Scientist: The target is a peptidylprolyl isomerase from Spirurina: MKSQPGDIVEQFYKLTDKDGREIGSNFGKKPYVFTLGKNQVISGMDRAMTGMCVGEKRKVVIPSNLGFGDGGRERDDIKGGQTLYYTVQLVDLFRPVPGDSWTDKDGIKIECYH

The starting minibinder is: NKELIRFKREYDFKLKMYENIKDELEGEDKNPFSIYSKEDLEEVQSKLEEMERDFPKLYKEVKKEEKQ

Modelled complex:
Amino acid sequence: MKSQPGDIVEQFYKLTDKDGREIGSNFGKKPYVFTLGKNQVISGMDRAMTGMCVGEKRKVVIPSNLGFGDGGRERDDIKGGQTLYYTVQLVDLFRPVPGDSWTDKDGIKIECYH
Amino acid sequence: NKELIRFKREYDFKLKMYENIKDELEGEDKNPFSIYSKEDLEEVQSKLEEMERDFPKLYKEVKKEEKQ
Repeated sequence: MKSQPGDIVEQFYKLTDKDGREIGSNFGKKPYVFTLGKNQVISGMDRAMTGMCVGEKRKVVIPSNLGFGDGGRERDDIKGGQTLYYTVQLVDLFRPVPGDSWTDKDGIKIECYH
Repeated sequence: NKELIRFKREYDFKLKMYENIKDELEGEDKNPFSIYSKEDLEEVQSKLEEMERDFPKLYKEVKKEEKQ
């Protein structure tokens, strides 16, 4: 079974700069949890975590147009145009049953069915 | 019982998500890729409250079926 939009995923991540200097990580700590495809994370992370098997690790390079764009994110010391270097692991997922639904930030209702 | 296990799994996942969103909105978030809104928090909170109301009914139904 591979992760898909609508899944609630548990994740470990490590963010580095291009030289491998760690900026942040939750490896060895509590997994981070979010819903795929609900724009709760930057679009590059939604894409990176889609189609993963449980237990799978990926090294991903997220260009700024799929991250924080030209504005960056000052809180996290991410400059405008900055490329993001992640290692991610899908720890577990919960898949809604057929008939479950949710609404994305643009107001589009998404429903699970077979 | 698979139905109770599934309900508890969903609740646990959503509770963790609620805590993530709340921590970020209160300025304690260390996750460098999240873009949650207050609407995301309200949606998860509402679903958790719904599940909390539904749990006793589900439990009774499952135990009734196990005896039959």

Where do they meet?

Colleague: The binder's first helix lies across target strands bearing Ile8, Glu10, Val33 and Phe94. The following binder loop reaches the target's Tyr13, Val41, Ile42 and Tyr86. All structures and outcomes here are a model's predictions, plausible but untested by experiment.

Scientist: What about tyrosine in place of the binder's Glu10, which rests on target Phe94?

Colleague: Predicted affinity stays about level. The ring adds target Ile8, Trp102, Thr103 and the Asp104 backbone, but the binder's Lys14 and Met17 leave Ile8, perhaps offsetting that.

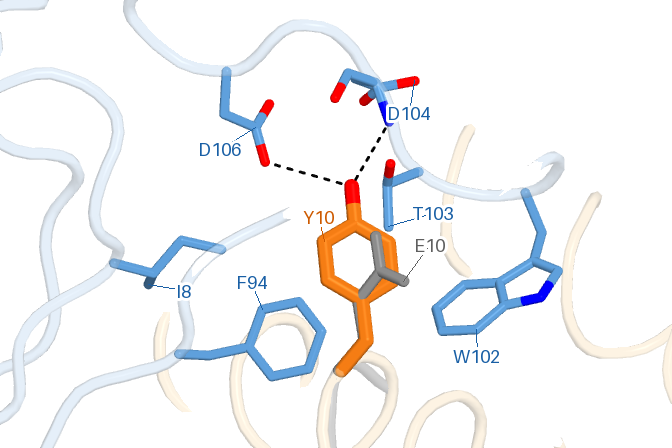
Tyrosine in place of binder Glu10 near target Ile8, Phe94 and Trp102, with the old side chain gray, the new orange and target residues blue. Throughout, dashed lines are the polar contacts of just the one model drawn; the discussion ignores those that don't recur across predictions.

Scientist: And lysine in place of Gln45, on the binder's second helix, with no steady target contact?

Colleague: Affinity is expected to hold. Lysine finds no lasting partner either.

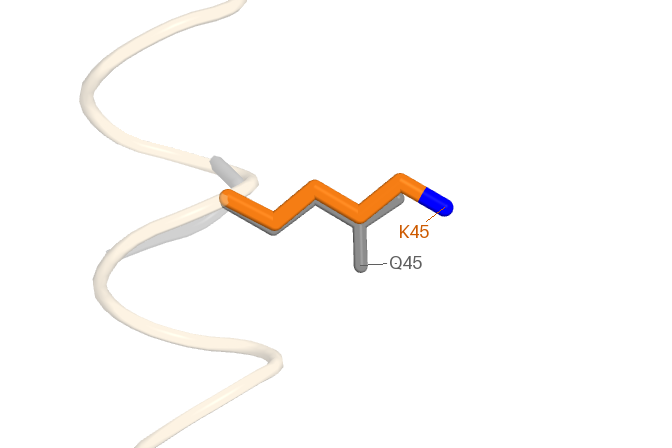
Lysine in place of binder Gln45, with no target residue near enough to draw.

Scientist: The binder's Phe13 sits against target Ile8, Glu10, Asp92, Leu93 and Phe94. What does histidine in place of Phe13 do?

Colleague: It is expected to reduce affinity sharply, and no reliable bound structure emerges. A smaller, more polar ring probably suits this largely greasy patch poorly.

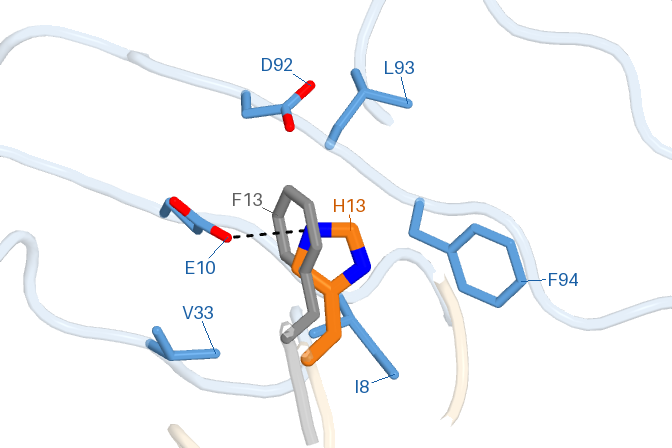
Histidine in place of binder Phe13, with target Ile8, Leu93 and Phe94.

Scientist: Take alanine in place of Arg9, aspartate in place of Asn20 and leucine in place of Pro32. On the target, the arginine holds Asp92, Leu93 and Phe94, the asparagine Tyr32 and Val33, and the proline Tyr13 and Leu15.

Colleague: This mutant is expected to reduce affinity. Aspartate pairs with target Lys30 and leucine reaches more surface, but alanine loses the Asp92 salt bridge and Leu93 backbone hydrogen bond. Those losses may dominate, though the changes can't be separated.

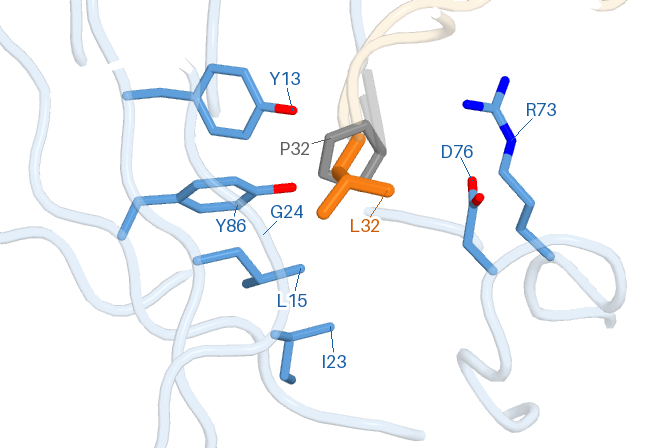
Leucine in place of binder Pro32, with target Tyr13, Leu15 and Ile23.

Scientist: What about just phenylalanine in place of Asn20, which touches target Tyr32 and hydrogen-bonds to the Val33 backbone?

Colleague: Expect it to reduce affinity. The ring spreads over target Lys30 through Val33 without that bond, and may be too bulky here.

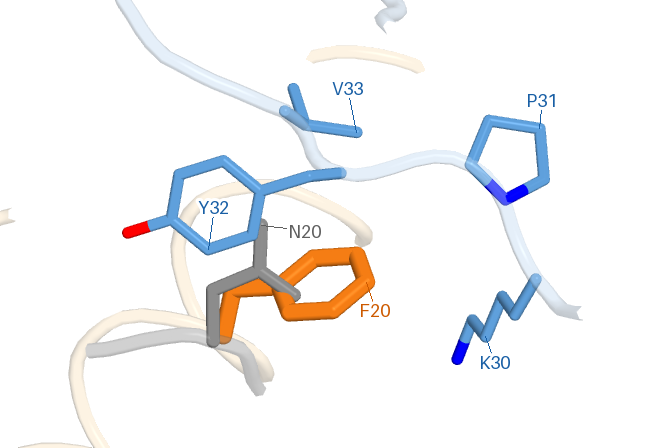
Phenylalanine in place of binder Asn20, with target Lys30, Pro31, Tyr32 and Val33.

Scientist: And threonine in place of Asn20, starting from the same contacts?

Colleague: That is expected to enhance affinity, and becomes the current lead. Threonine keeps the hydrogen bond and nestles against both target Tyr32 and Val33. Its compact, branched shape probably fits better.

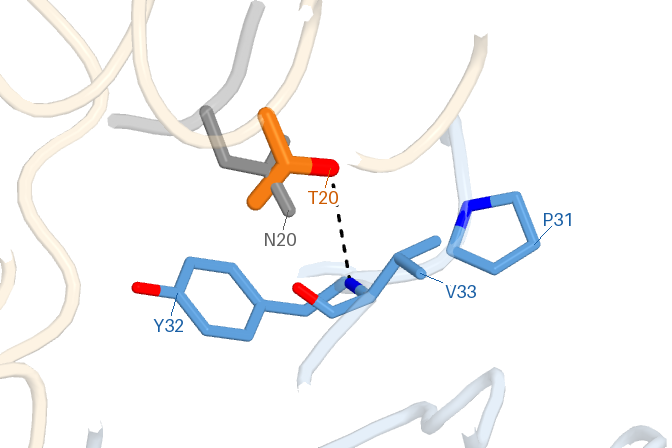
Threonine in place of binder Asn20, with target Pro31, Tyr32 and Val33.

Scientist: In the binder's loop, Asn31 touches target Tyr13 and Tyr32, and its backbone bonds to Arg75. How does lysine in place of Asn31 fare?

Colleague: It is expected to reduce affinity relative to the current lead. The tyrosine contacts survive, but the backbone bond goes. Positive charge may be unwelcome near that arginine.

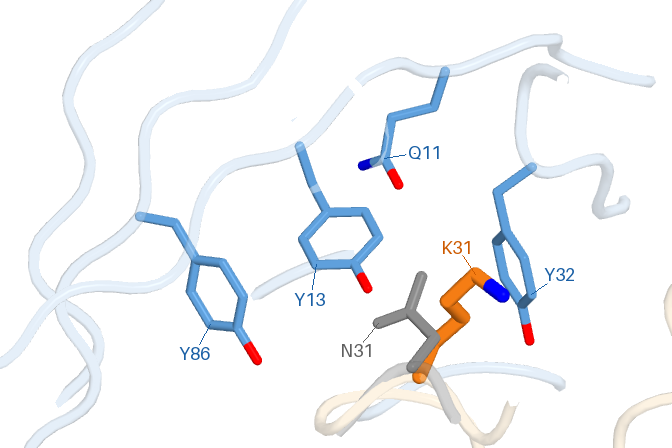
Lysine in place of binder Asn31, with target Tyr13 and Tyr32.

Scientist: Consider threonine in place of Glu10, glutamine in place of Phe13 and aspartate in place of Glu24. These binder residues meet target Phe94, the Ile8 patch and Arg75, respectively.

Colleague: Together they are expected to reduce affinity greatly. Threonine shifts to target Trp102, and aspartate keeps the Arg75 salt bridge. Glutamine bonds to target Glu10 but retains only Phe94 of the ring's packing. That lost packing is my suspect, given the histidine result.

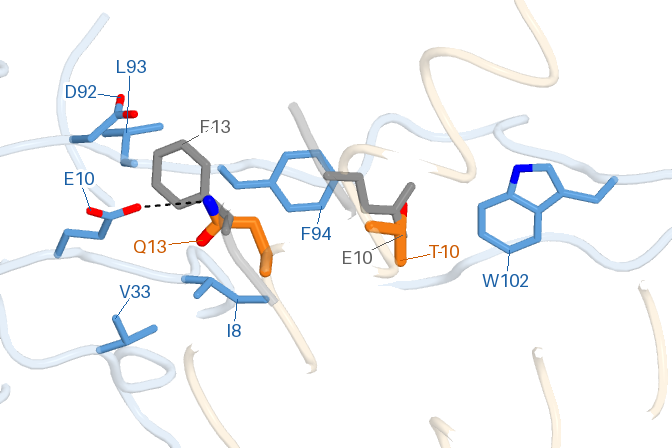
Glutamine in place of binder Phe13 and threonine in place of binder Glu10, with target Ile8, Glu10, Phe94 and Trp102.

Scientist: The binder's Lys16 forms a salt bridge with target Glu10. What happens with glutamate in place of Lys16?

Colleague: The reversal is expected to reduce affinity. Glutamate touches target Val33 but puts two negative charges together, probably turning attraction into repulsion.

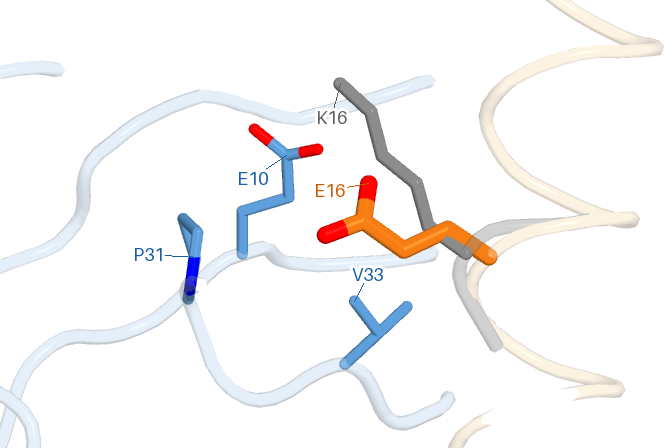
Glutamate in place of binder Lys16, with target Glu10 and Val33.

Scientist: Suppose we have isoleucine in place of Asn31, methionine in place of Pro32 and methionine in place of Phe33. The first two border target Tyr13, while the phenylalanine fills a pocket lined by Gln11, Val41, Ile42, Met45 and Tyr86.

Colleague: Little difference in affinity is expected. Isoleucine keeps the bond to target Arg75, binder Met32 reaches target Ile23 and Gly24, and binder Met33 retains much of the pocket. An aromatic ring seems dispensable there, at least in this combination.

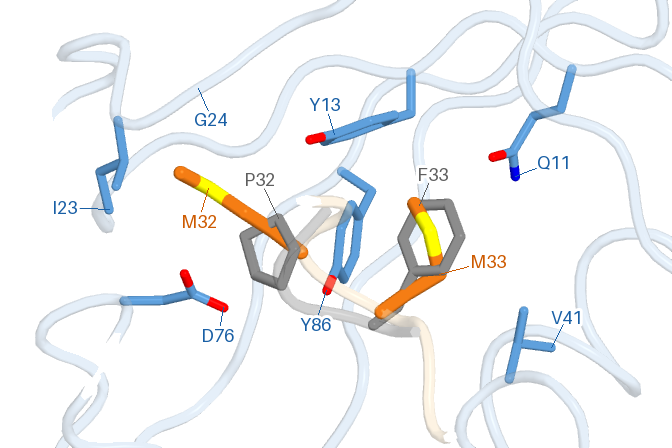
Methionines in place of binder Phe33 and Pro32, with target Tyr13, Ile23, Val41 and Tyr86.

Scientist: And methionine in place of the binder's Lys30, which lies against the similarly charged target Arg75?

Colleague: Predicted affinity hardly moves. Methionine rests on the same arginine without the charge, so that repulsion probably costs little.

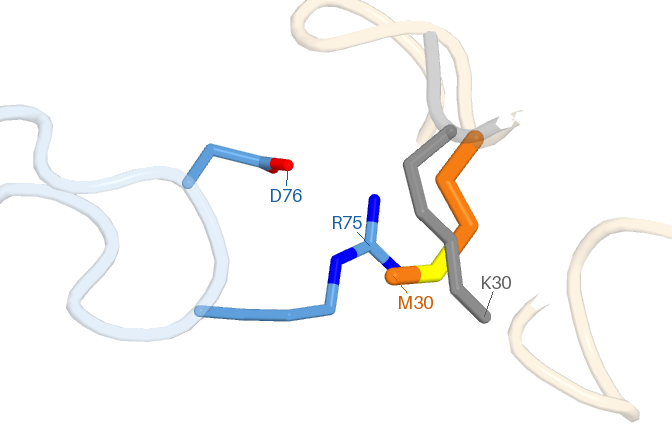
Methionine in place of binder Lys30, with target Arg75 and Asp76.

Scientist: How about threonine in place of Arg6, tyrosine in place of Phe13 and aspartate in place of Lys16? On the target, the arginine meets Phe94, Arg95 and Val97, the ring covers the Ile8 patch, and the lysine pairs with Glu10.

Colleague: They are expected to reduce affinity severely, and the model cannot place the binder with confidence. Shortening the arginine, burying a hydroxyl and reversing a charge could each contribute.

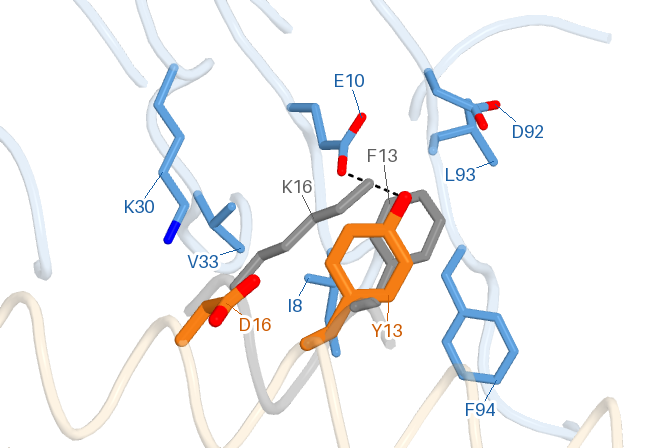
Tyrosine in place of binder Phe13 and aspartate in place of binder Lys16, with target Ile8, Glu10 and Phe94.

Scientist: Then asparagine in place of Phe13, tyrosine in place of Thr20 and phenylalanine in place of Pro32? The originals contact the target's Ile8 patch, Tyr32 and Val33, and Tyr13 and Leu15, respectively.

Colleague: This mutant is expected to reduce affinity steeply, with no dependable binding arrangement. Blame can't be assigned, but losing binder Phe13 and putting a ring at position 20 each fared poorly alone.

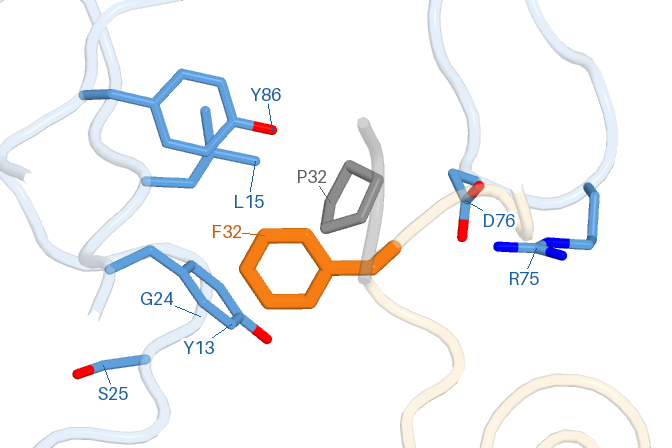
Phenylalanine in place of binder Pro32, overlaid on the earlier design's pose, with target Tyr13, Leu15 and Tyr86.

Scientist: The binder's Arg6 lies on target Phe94 and Val97 and bonds to the Arg95 backbone. What of methionine in place of Arg6?

Colleague: It is expected to reduce affinity. Methionine makes no stable contact, suggesting that arginine's hydrogen-bonding tip holds the side chain down.

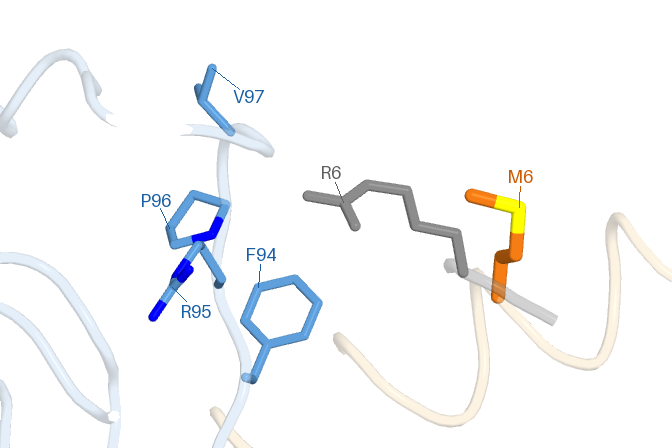
Methionine in place of binder Arg6, with target Phe94, Arg95 and Val97.

Scientist: And asparagine in place of Ser34, which hydrogen-bonds to target Tyr32 and, through its backbone, Arg73?

Colleague: That is expected to reduce affinity. Both bonds persist, so the local contacts don't explain it. The binder's Asn31 and Tyr36 each lose a hydrogen bond, possibly because the loop shifts.

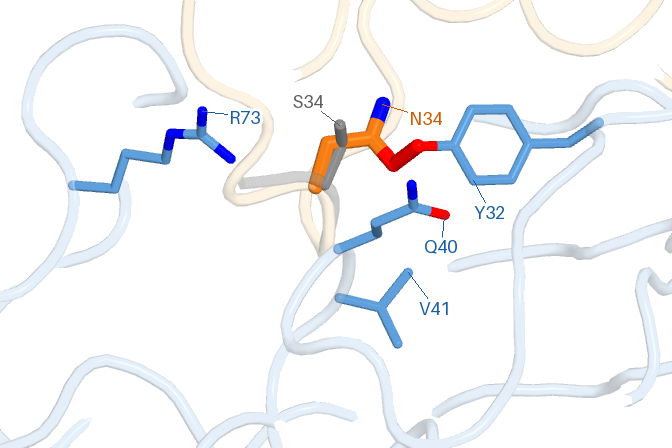
Asparagine in place of binder Ser34, with target Tyr32 and Arg73.

Scientist: The binder's Ile35 touches target Asn39, Gln40, Val41 and Phe68, with a backbone bond to Gln40. What about leucine in place of Ile35?

Colleague: Leucine is expected to enhance affinity, and joins Thr20 in the current lead. It keeps the backbone bond and trades target Asn39 for Ile42. Branching farther from the backbone may suit this hydrophobic surface.

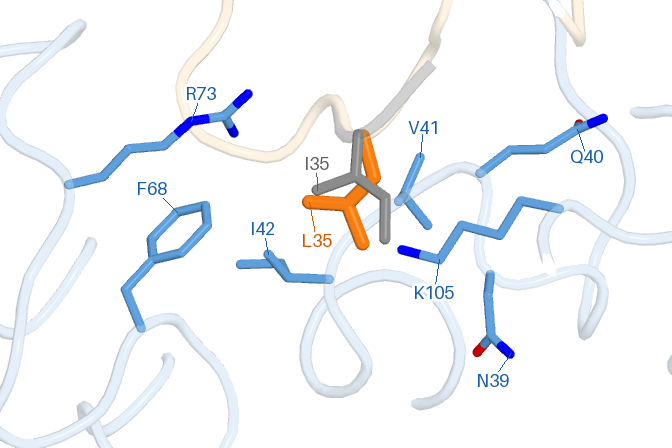
Leucine in place of binder Ile35, with target Gln40, Val41, Ile42 and Phe68.

Scientist: And lysine in place of the binder's Glu24, which now only grazes target Tyr32?

Colleague: Affinity is expected to stay much the same. Lysine approaches the positive target Arg73, but this peripheral position apparently tolerates either charge.

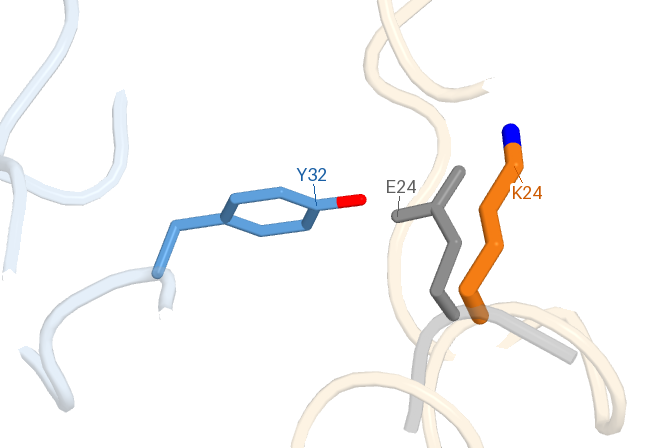
Lysine in place of binder Glu24, with target Tyr32.

Scientist: Take tyrosine in place of Phe33, phenylalanine in place of Leu35 and arginine in place of Tyr36. The originals occupy the target's Tyr86 pocket, its Val41 surface, and a site by Tyr32, Phe34 and Gln40.

Colleague: The combination is expected to reduce affinity. The backbone bonds remain, but binder Tyr33 touches only target Ile42 and Tyr86, Phe35 packs much like leucine, and Arg36 loses target Tyr32. Poorer pocket filling is one possible cause.

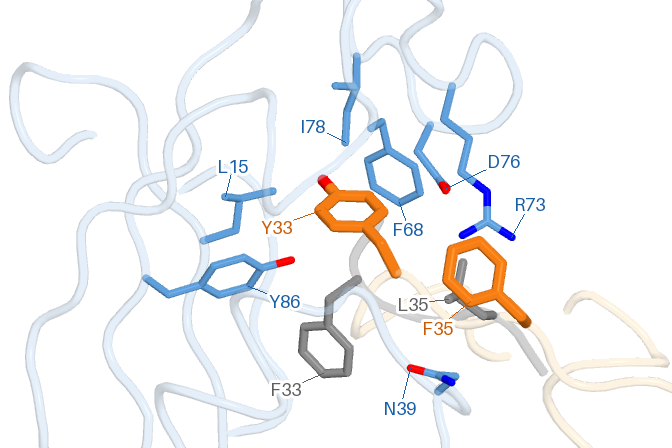
Tyrosine in place of binder Phe33 and phenylalanine in place of binder Leu35, with target Phe68 and Tyr86.

Scientist: What about leucine in place of Met17, alanine in place of Asn31 and glutamine in place of Phe33? The methionine touches target Ile8, Val33 and Phe34, the asparagine bonds to Tyr13, and the ring fills the Tyr86 pocket.

Colleague: They are expected to enhance affinity, and all enter the current lead. Leucine keeps target Val33 and Phe34, while alanine touches Tyr13 and Tyr32 and bonds through its backbone to Arg75. Glutamine retains much of the pocket packing and hydrogen-bonds to target Gln11 and Tyr86. Satisfying those polar groups may help, though no change is isolated.

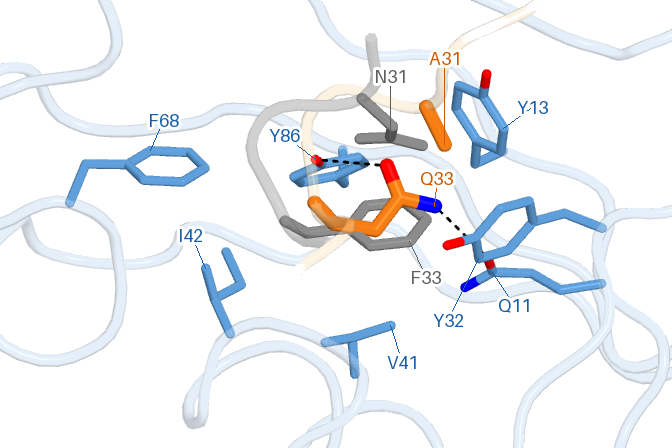
Glutamine in place of binder Phe33 and alanine in place of binder Asn31, with target Gln11, Tyr13 and Tyr86.

Scientist: Which design is best overall?

Colleague: That one. With Leu17, Thr20, Ala31, Gln33 and Leu35, it is expected to enhance affinity greatly over the start, and its interface is confidently modelled.

Its sequence is: NKELIRFKREYDFKLKLYETIKDELEGEDKAPQSLYSKEDLEEVQSKLEEMERDFPKLYKEVKKEEKQ

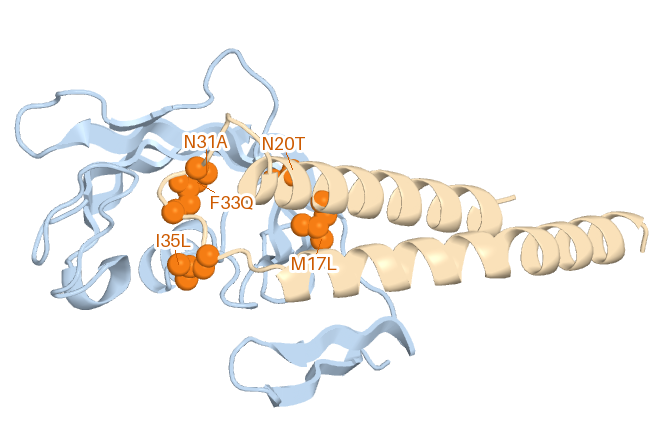
The final complex, with the target pale blue, the binder pale orange and side chains differing from the start as orange spheres.

Scientist: So what does this target want?

Colleague: On the binder's helix, the predictions favor phenylalanine at 13 against target Ile8 and Phe94, arginine at 6 for the Arg95 backbone, and lysine at 16 opposite Glu10. Compact threonine suits 20, and arginine at 9 probably helps by pairing with target Asp92.

In the binder's loop, they favor serine at 34, leucine at 35, and backbone bonds to target Gln40 and Ile42. Glutamine at 33 fits the pocket's polar groups, though its support comes only alongside Leu17 and Ala31. Binder positions 10, 24, 30 and 45 look more forgiving. The predictions argue against polar replacements at 13, negative charge at 16, bulky rings at 20 and lysine at 31.